Student: The target is a Cro/C1-type HTH DNA-binding domain protein, with this sequence: MMIVCKLGNILKRRGIKVSTLARGTGISRTTITSLVRGHSNGVQYDTLSSLCKYLNVSIDMIFEEVDTSNAISVEKLIRELIDNSHYANNKVRIKNLNGEEIGIYKFSTLENGDVEITIGNKE

The starting binder is a nanobody, numbered sequentially along its chain: EVQLVESGGGLVQTGGSLRLSCTASGSNINFILMGWYRQVPGTQYELVAGITYNGITIYEDSVKGRFTISRDNAKNTLYLQMNSLKPEDTGMYYCAGDQPGKPELSWGQGTQVTVSS

In silico complex, binder last:
Amino acid sequence: MMIVCKLGNILKRRGIKVSTLARGTGISRTTITSLVRGHSNGVQYDTLSSLCKYLNVSIDMIFEEVDTSNAISVEKLIRELIDNSHYANNKVRIKNLNGEEIGIYKFSTLENGDVEITIGNKE
Amino acid sequence: EVQLVESGGGLVQTGGSLRLSCTASGSNINFILMGWYRQVPGTQYELVAGITYNGITIYEDSVKGRFTISRDNAKNTLYLQMNSLKPEDTGMYYCAGDQPGKPELSWGQGTQVTVSS
């Protein structure tokens, strides 16, 4: 399990610049940028409270627990693809942490209803 | 199901004022944020001024102190008072709202603001 910050997605969706958020909340641009990029190693309660009040969002809209055990819901995947693309003809690319691009071979439905995506490197 | 209709745009001289109106109609018009947007280079829209459900106002740096956003909940109407207008304020202004559970903002058709020298 890990915690992912969604502040960047909220700002992009609402068209709010980092400078505007900083001025409205009093939070430093550096702190906001670190949160947006996912490089923050923490957040103070006052900072979190200010963000929630200013943006009118609950904590669960800013921070999400994600299961790192290799599965996400279909709904979550669709939302991430929509939130991160500008055009319908943009391509989905899969890279591992070393930056190697990985191919998508097939989609299938498991007995429990889960969708399985088979990926792999060519050797 | 929600419709947003803007009005109040037009031609005005530098230093002039305009008041934009946006009336929401339809079902489920409970917005967590409503605001006025204009397009920046590319396909992206930026918030010029916004107001949250709990009354927090948000202003782009370039308009702070000159523009005032307000709303009349009884009329489901959002207003933008634009004072001390400059030629760089020229553009198409869109009313938009962020609704819980919707994949995208709800958008109006826009109203043109033109500020002449």

How does it sit?

Tutor: Every structure and outcome here is a computed prediction, with nothing measured in a lab. The binder's CDR3 residue Asp98 forms salt bridges with target Arg13 and Arg14, while binder Leu33 and Tyr37 rest against Arg14. In CDR2, Ile56 and Ile58 lean on target Tyr54, and Thr52 meets target Asn56. Acidic framework residues pair with target Lys17 and Arg23.

Student: What do I58L, E104Y and L105I together mean for target engagement?

Tutor: Probably far weaker engagement. Binder Ile58 originally lies against target Tyr54, while CDR3's Glu104 and Leu105 only graze target Arg13. The mutant has no reliable placement, and no single mutation can be blamed.

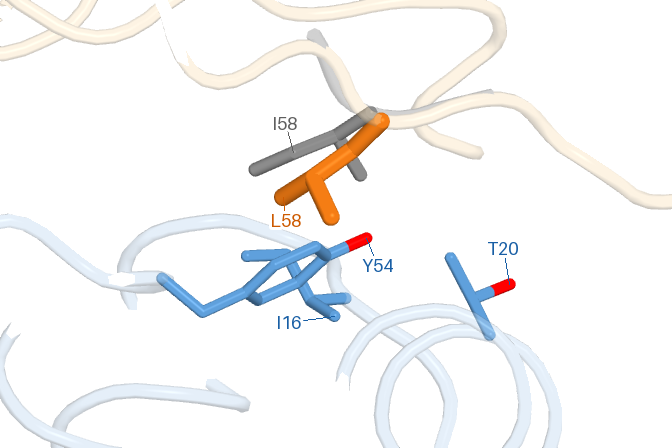
I58L overlaid on the earlier pose near target Ile16, Thr20 and Tyr54, with the old side chain gray, the new orange and the target blue. In every panel, a dashed line is a polar contact in that particular model; a bond that most other predictions lack is treated as absent in the text.

Student: Would E104Q likely compromise the binder's hold?

Tutor: Unlikely; the predicted hold stays about the same. Glutamate and glutamine both just brush target Arg13, so this negative charge seems to contribute little. The starting design remains the running best.

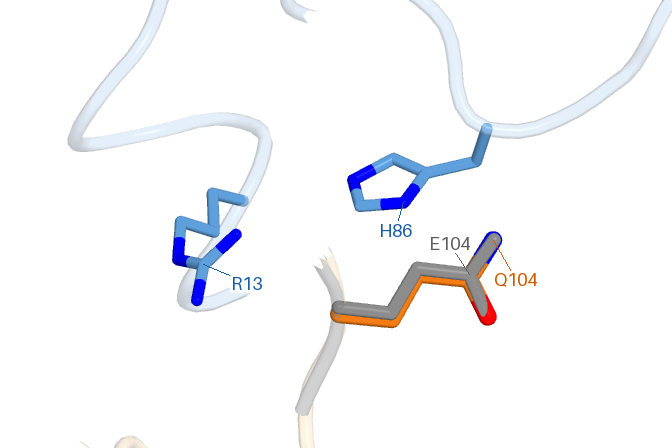
E104Q beside target Arg13 and His86.

Student: Is binding preserved with I56V and T57D?

Tutor: Preserved and improved, in the prediction. In CDR2, the smaller Val56 still rests on target Tyr54, which Asp57, like the threonine before it, hardly reaches. Binder Asn54 gains contact with target Asn56. Either mutation could be responsible, and both enter the running best.

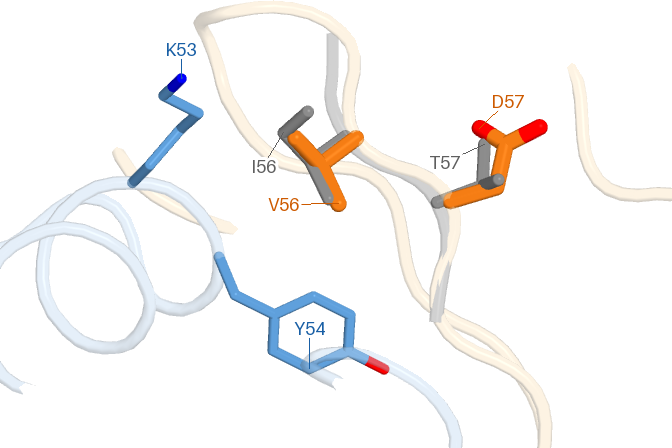
I56V and T57D beside target Lys53 and Tyr54.

Student: Suppose I58Y and Y59W come next. What happens to binding?

Tutor: Predicted binding decreases sharply. Binder Ile58 meets target Tyr54 and the backbone of binder Tyr59 hydrogen-bonds to target Arg23, but the mutant cannot be placed with confidence. Two enlarged neighbors may crowd this stretch of CDR2.

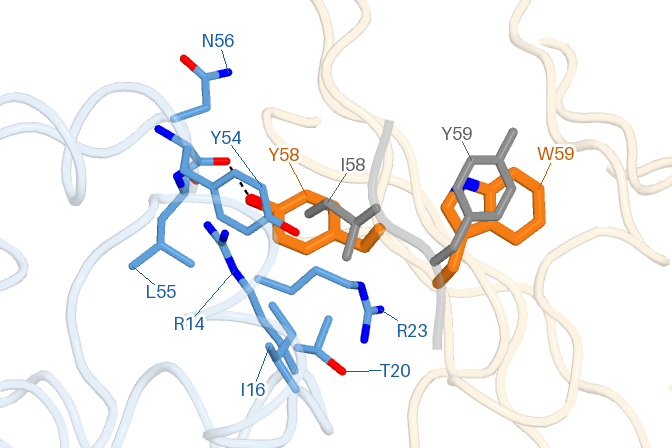
I58Y and Y59W amid target residues including Ile16, Arg23 and Tyr54.

Student: Predict the consequence of Y59F alone for engagement.

Tutor: Probably no real change. The hydrogen bond to target Arg23 uses the binder's backbone, so it survives removal of the tyrosine hydroxyl. The running best keeps Tyr59.

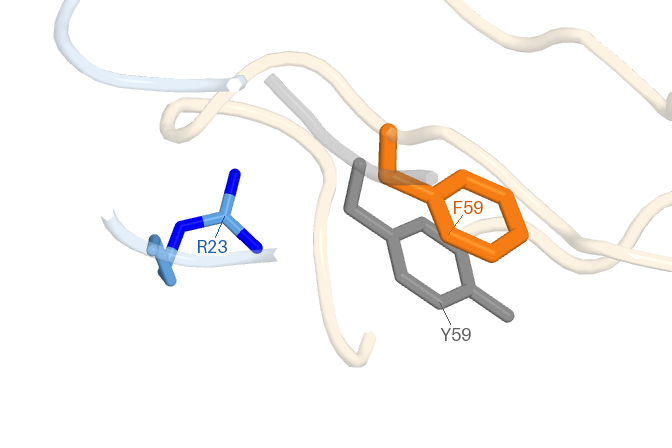
Y59F beside target Arg23.

Student: Is D98Y likely to loosen the hold?

Tutor: Yes, the predicted loss is large. Binder Asp98 pairs its negative charge with target Arg13 and Arg14, whereas bulky, neutral tyrosine leaves no dependable pose. Lost charge, added size or both could explain it.

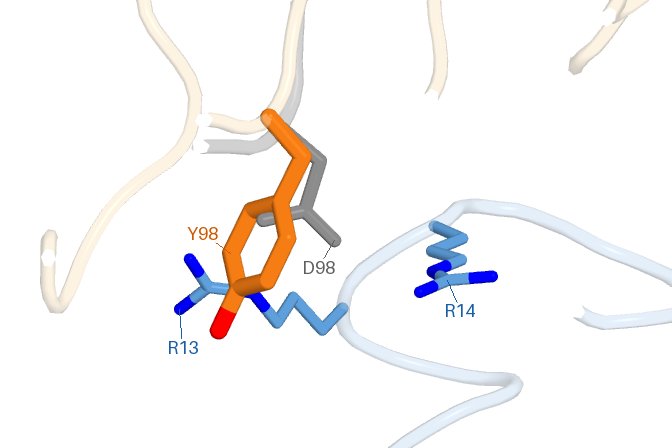
D98Y overlaid on the earlier pose near target Arg13 and Arg14.

Student: Does the I58M mutant preserve binding?

Tutor: Yes, modelled binding is essentially preserved. Flexible, nonpolar methionine keeps the contact with target Tyr54 and also reaches target Ile16. Binder Asn54 loses its packing against target Asn56, perhaps offsetting that gain. Ile58 stays.

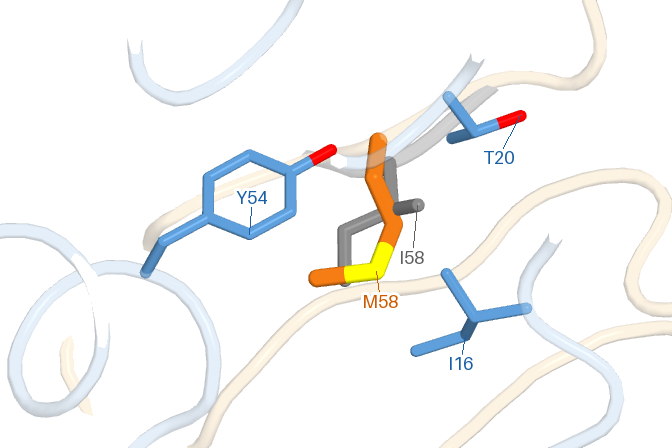
I58M beside target Ile16, Thr20 and Tyr54.

Student: What happens to binding if L33E and E104D are introduced?

Tutor: It is predicted to fall steeply, with no trustworthy pose. CDR1's Leu33 ordinarily lies along target Arg14, while binder Glu104 skims target Arg13. Glutamate might seem a natural partner for arginine, but arginine also offers surface for nonpolar packing. Losing that may matter, though this pair cannot establish it.

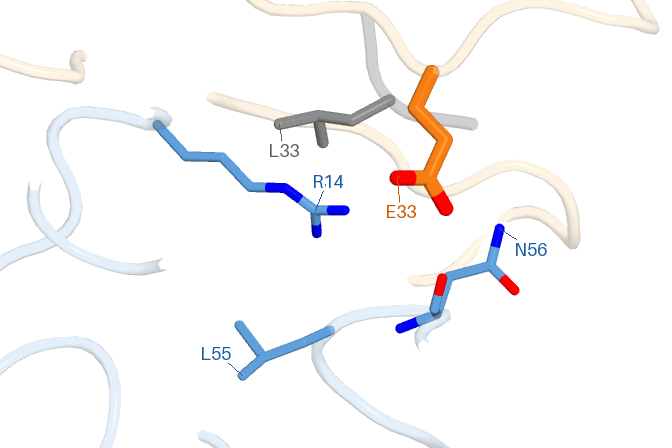
L33E overlaid on the earlier pose near target Arg14, Leu55 and Asn56.

Student: How would D98G affect engagement?

Tutor: It would probably be much weaker. Glycine removes the side chain bridging target Arg13 and Arg14, and the binder's placement becomes uncertain. Since tiny and bulky replacements both fare badly, the missing carboxylate is the likelier cause.

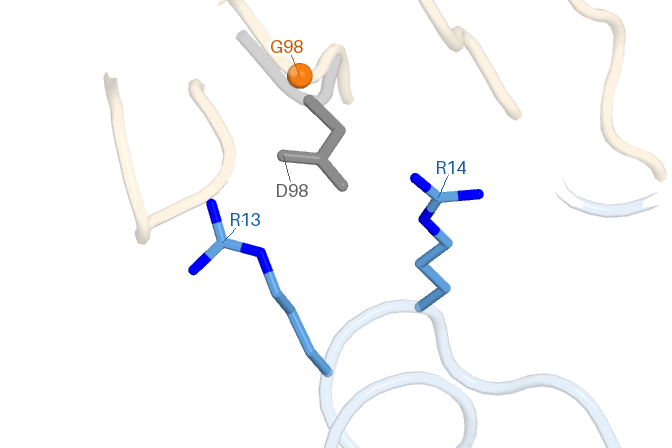
D98G overlaid on the earlier pose near target Arg13 and Arg14.

Student: Would V56A compromise the grip?

Tutor: Yes, the computed grip weakens. Binder Val56 sits against target Tyr54, which the shorter alanine scarcely reaches. Binder Asn54 gains a hydrogen bond to target Asn56, but the framework loses Glu46's packing against target Lys17 and Asp61's hydrogen bond to target Ser19. Position 56 seems to need some nonpolar bulk, and valine stays.

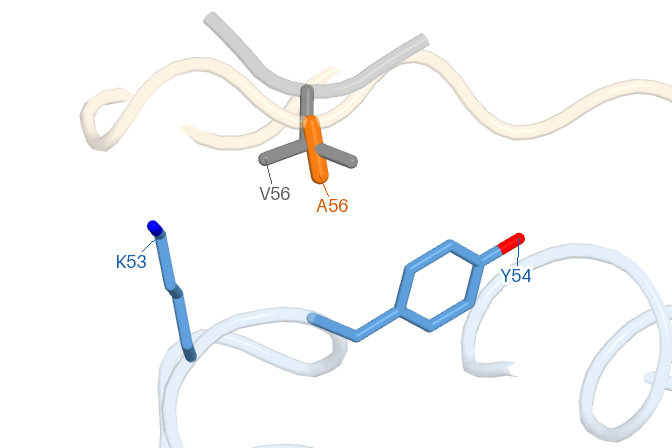
V56A beside target Lys53 and Tyr54.

Student: Is binding maintained with D98S and E104K?

Tutor: No, it is predicted to be greatly reduced, with no convincing pose. Serine cannot reproduce binder Asp98's salt bridges, and lysine brings positive charge to a position bordering target Arg13. Both could disfavor this basic patch.

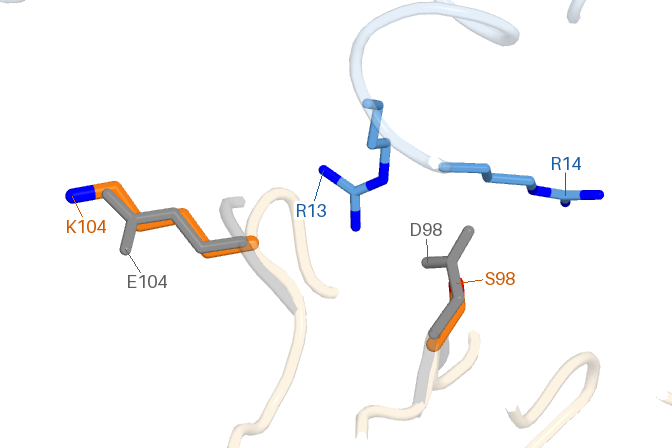
D98S and E104K overlaid on the earlier pose near target Arg13 and Arg14.

Student: And if D98S comes with Y53S instead?

Tutor: Expected binding drops heavily, and the pose is again unresolved. CDR2's Tyr53 has only a glancing contact with target Asn56, so losing the bridges to target Arg13 and Arg14 is the simpler explanation, although Y53S may contribute.

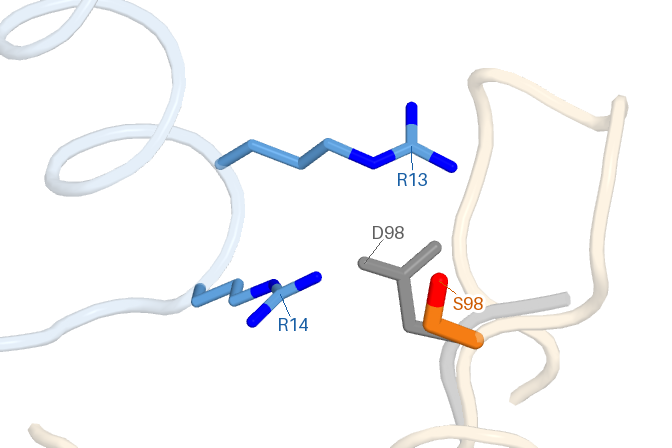
D98S overlaid on the earlier pose near target Arg13 and Arg14.

Student: What is the forecast for engagement with N54Y?

Tutor: Probably weaker engagement. The binder's new CDR2 tyrosine contacts target Asn56 just as its asparagine does, and binder Ile32 gains packing there too. These contacts don't explain the decline. The running best keeps Asn54.

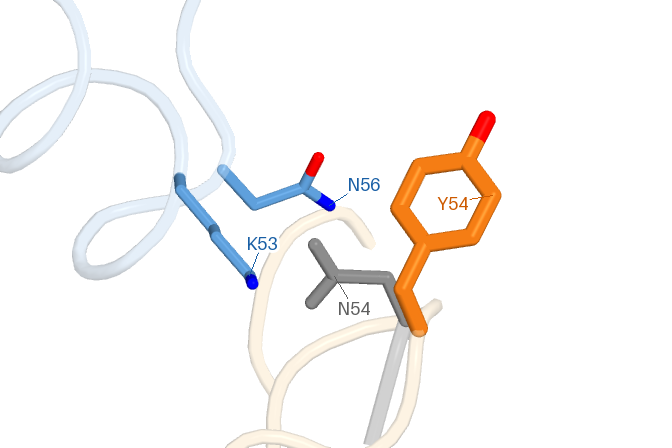
Binder mutation N54Y beside target Lys53 and Asn56.

Student: Would D57Y, K102D and E104Y together compromise the hold?

Tutor: Yes, severely, according to the prediction. Beforehand, binder Lys102 hydrogen-bonds through its backbone to target Arg13, while binder Asp57 and Glu104 merely skirt target Tyr54 and Arg13, respectively. The mutant has no settled placement, and those contacts point to no clear culprit.

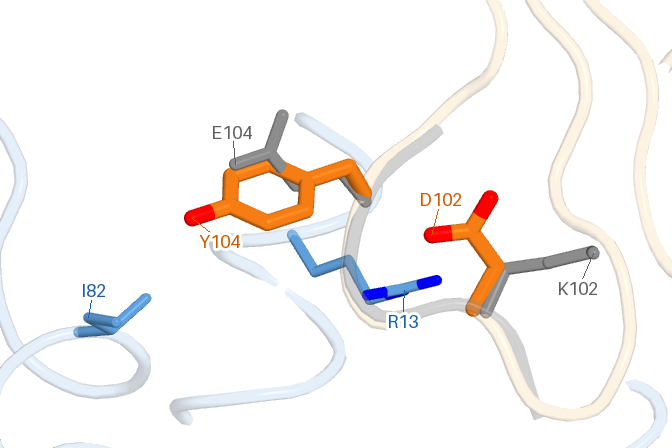
E104Y and K102D overlaid on the earlier pose near target Arg13 and Ile82.

Student: Is binding preserved in the L33F mutant?

Tutor: Preserved and greatly improved, as modelled. Phenylalanine keeps leucine's contact with target Arg14 and extends to target Ile16. Its broad, flat ring plausibly suits both the arginine and the nonpolar surface nearby.

The surroundings shift too: binder Ile32 meets target Met61, and binder Ile58 reaches target Ile16. Binder Leu47 trades its backbone hydrogen bond with target Gly15 for packing, and binder Glu46 loses its salt bridge and packing with target Lys17. The gains apparently outweigh the losses, and L33F joins I56V and T57D in the running best.

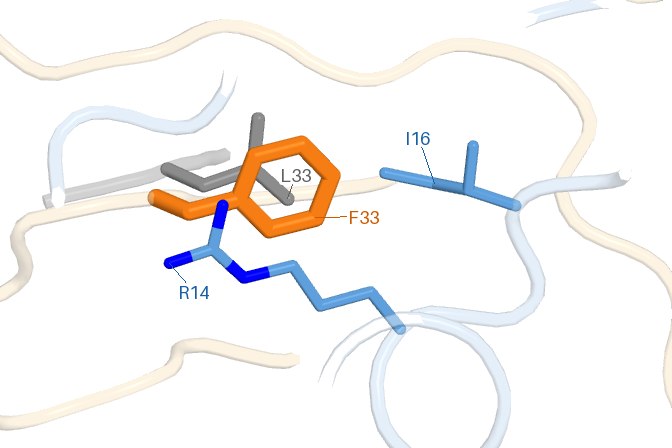
L33F beside target Arg14 and Ile16.

Student: Say N54T, D98N and L105W are added. What happens?

Tutor: Predicted binding plunges, leaving no credible pose. In the running best, Asn54 only grazes target Asn56, and Leu105 rests against target Arg13. Asparagine at binder position 98 keeps aspartate's shape without its charge, so the result fits a need for the salt bridges, though threonine or the large tryptophan could also hurt.

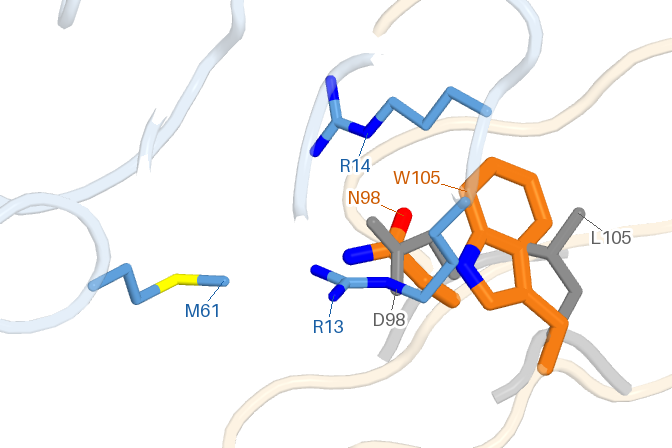
D98N and L105W overlaid on the earlier pose near target Arg13, Arg14 and Met61.

Student: Predict the effect of F33I, V56P and P100L on engagement.

Tutor: Probably far weaker engagement, with the pose uncertain. Isoleucine removes the ring lying against target Arg14 and Ile16, while proline constrains the backbone where binder Val56 meets target Tyr54. CDR3's Pro100 hardly touches target Met61 but may shape its loop. Any of these could matter.

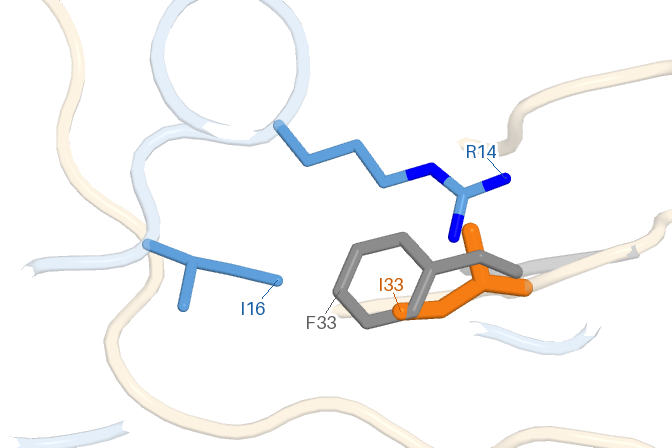
F33I beside target Arg14 and Ile16.

Student: Would E104D by itself weaken the hold?

Tutor: Unlikely; the expected hold is about the same, and Glu104 stays. Either acid makes only marginal contact with target Arg13. This suggests L33E drives the loss in the earlier pair, although the background differs.

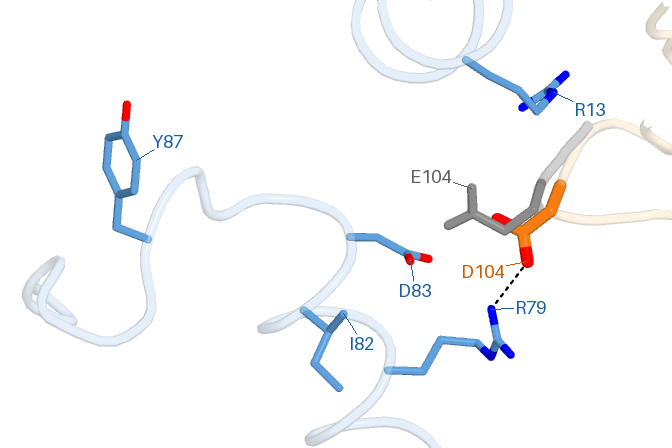
E104D with target Arg13, Arg79, Ile82, Asp83 and Tyr87.

Student: Is binding preserved with Y53G, P103S and E104Y?

Tutor: Yes, and it is predicted to improve. Where binder Pro103 only brushes target Arg13, serine brings a polar group and hydrogen-bonds to target Asp83. Binder Gly53, like the tyrosine it replaces, scarcely meets target Asn56, and binder Tyr104 just skims target Arg13 and Asp83. Binder Asn54 regains packing against target Asn56, while binder Phe33 loses it with target Ile16. The new hydrogen bond may help, but no mutant isolates it. All three mutations are carried forward.

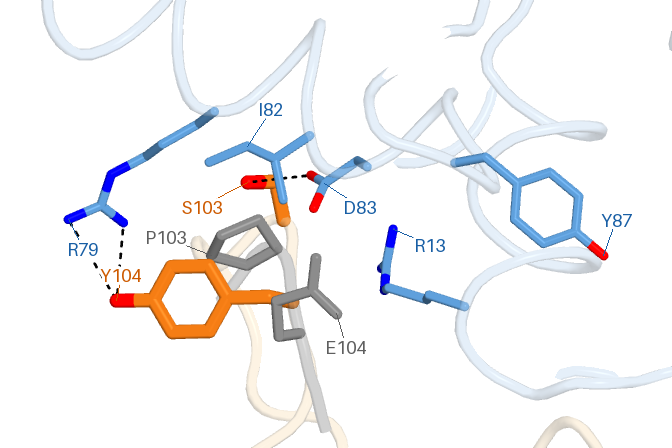
E104Y and P103S with target Arg13, Arg79, Ile82, Asp83 and Tyr87.

Student: Which design is best overall?

Tutor: That one, carrying L33F, Y53G, I56V, T57D, P103S and E104Y. Its interface is confidently modelled, and its predicted binding is far better than the starting design's. Its sequence is: EVQLVESGGGLVQTGGSLRLSCTASGSNINFIFMGWYRQVPGTQYELVAGITGNGVDIYEDSVKGRFTISRDNAKNTLYLQMNSLKPEDTGMYYCAGDQPGKSYLSWGQGTQVTVSS

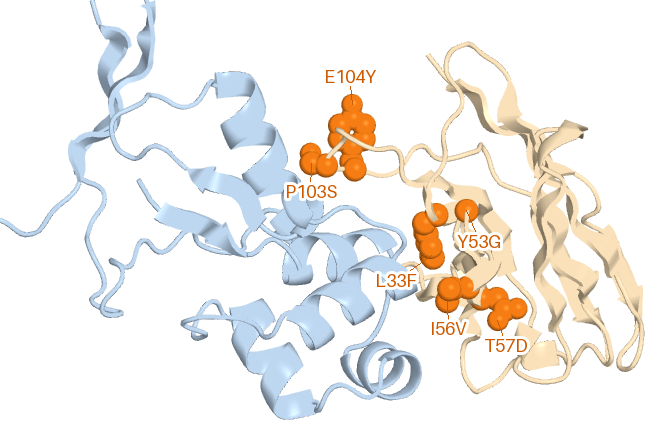
The whole final complex, with the target pale blue, the binder pale orange and side chains that differ from the start as orange spheres.

Student: What does this target want from a binder?

Tutor: The predictions favor aspartate at binder position 98, bridging target Arg13 and Arg14, with binder Phe33 and Tyr37 against Arg14 and binder Leu105 against Arg13. Target Tyr54 seems to suit moderately sized nonpolar partners: valine or isoleucine at binder position 56, and isoleucine or methionine at 58. Polar contacts complete the interface, with binder Asn54 hydrogen-bonding to the backbone of target Lys53, binder Ser103 to target Asp83, and binder Asp61 pairing with target Arg23. Binder position 104 accepts several side chains, and 59 can do without its hydroxyl.

The predictions argue against removing the binder's charge at 98, shrinking 56 to alanine or putting tyrosine at 54. Glutamate or isoleucine at 33, and leucine or tyrosine at 58, also look risky, though that evidence comes only from combined mutations.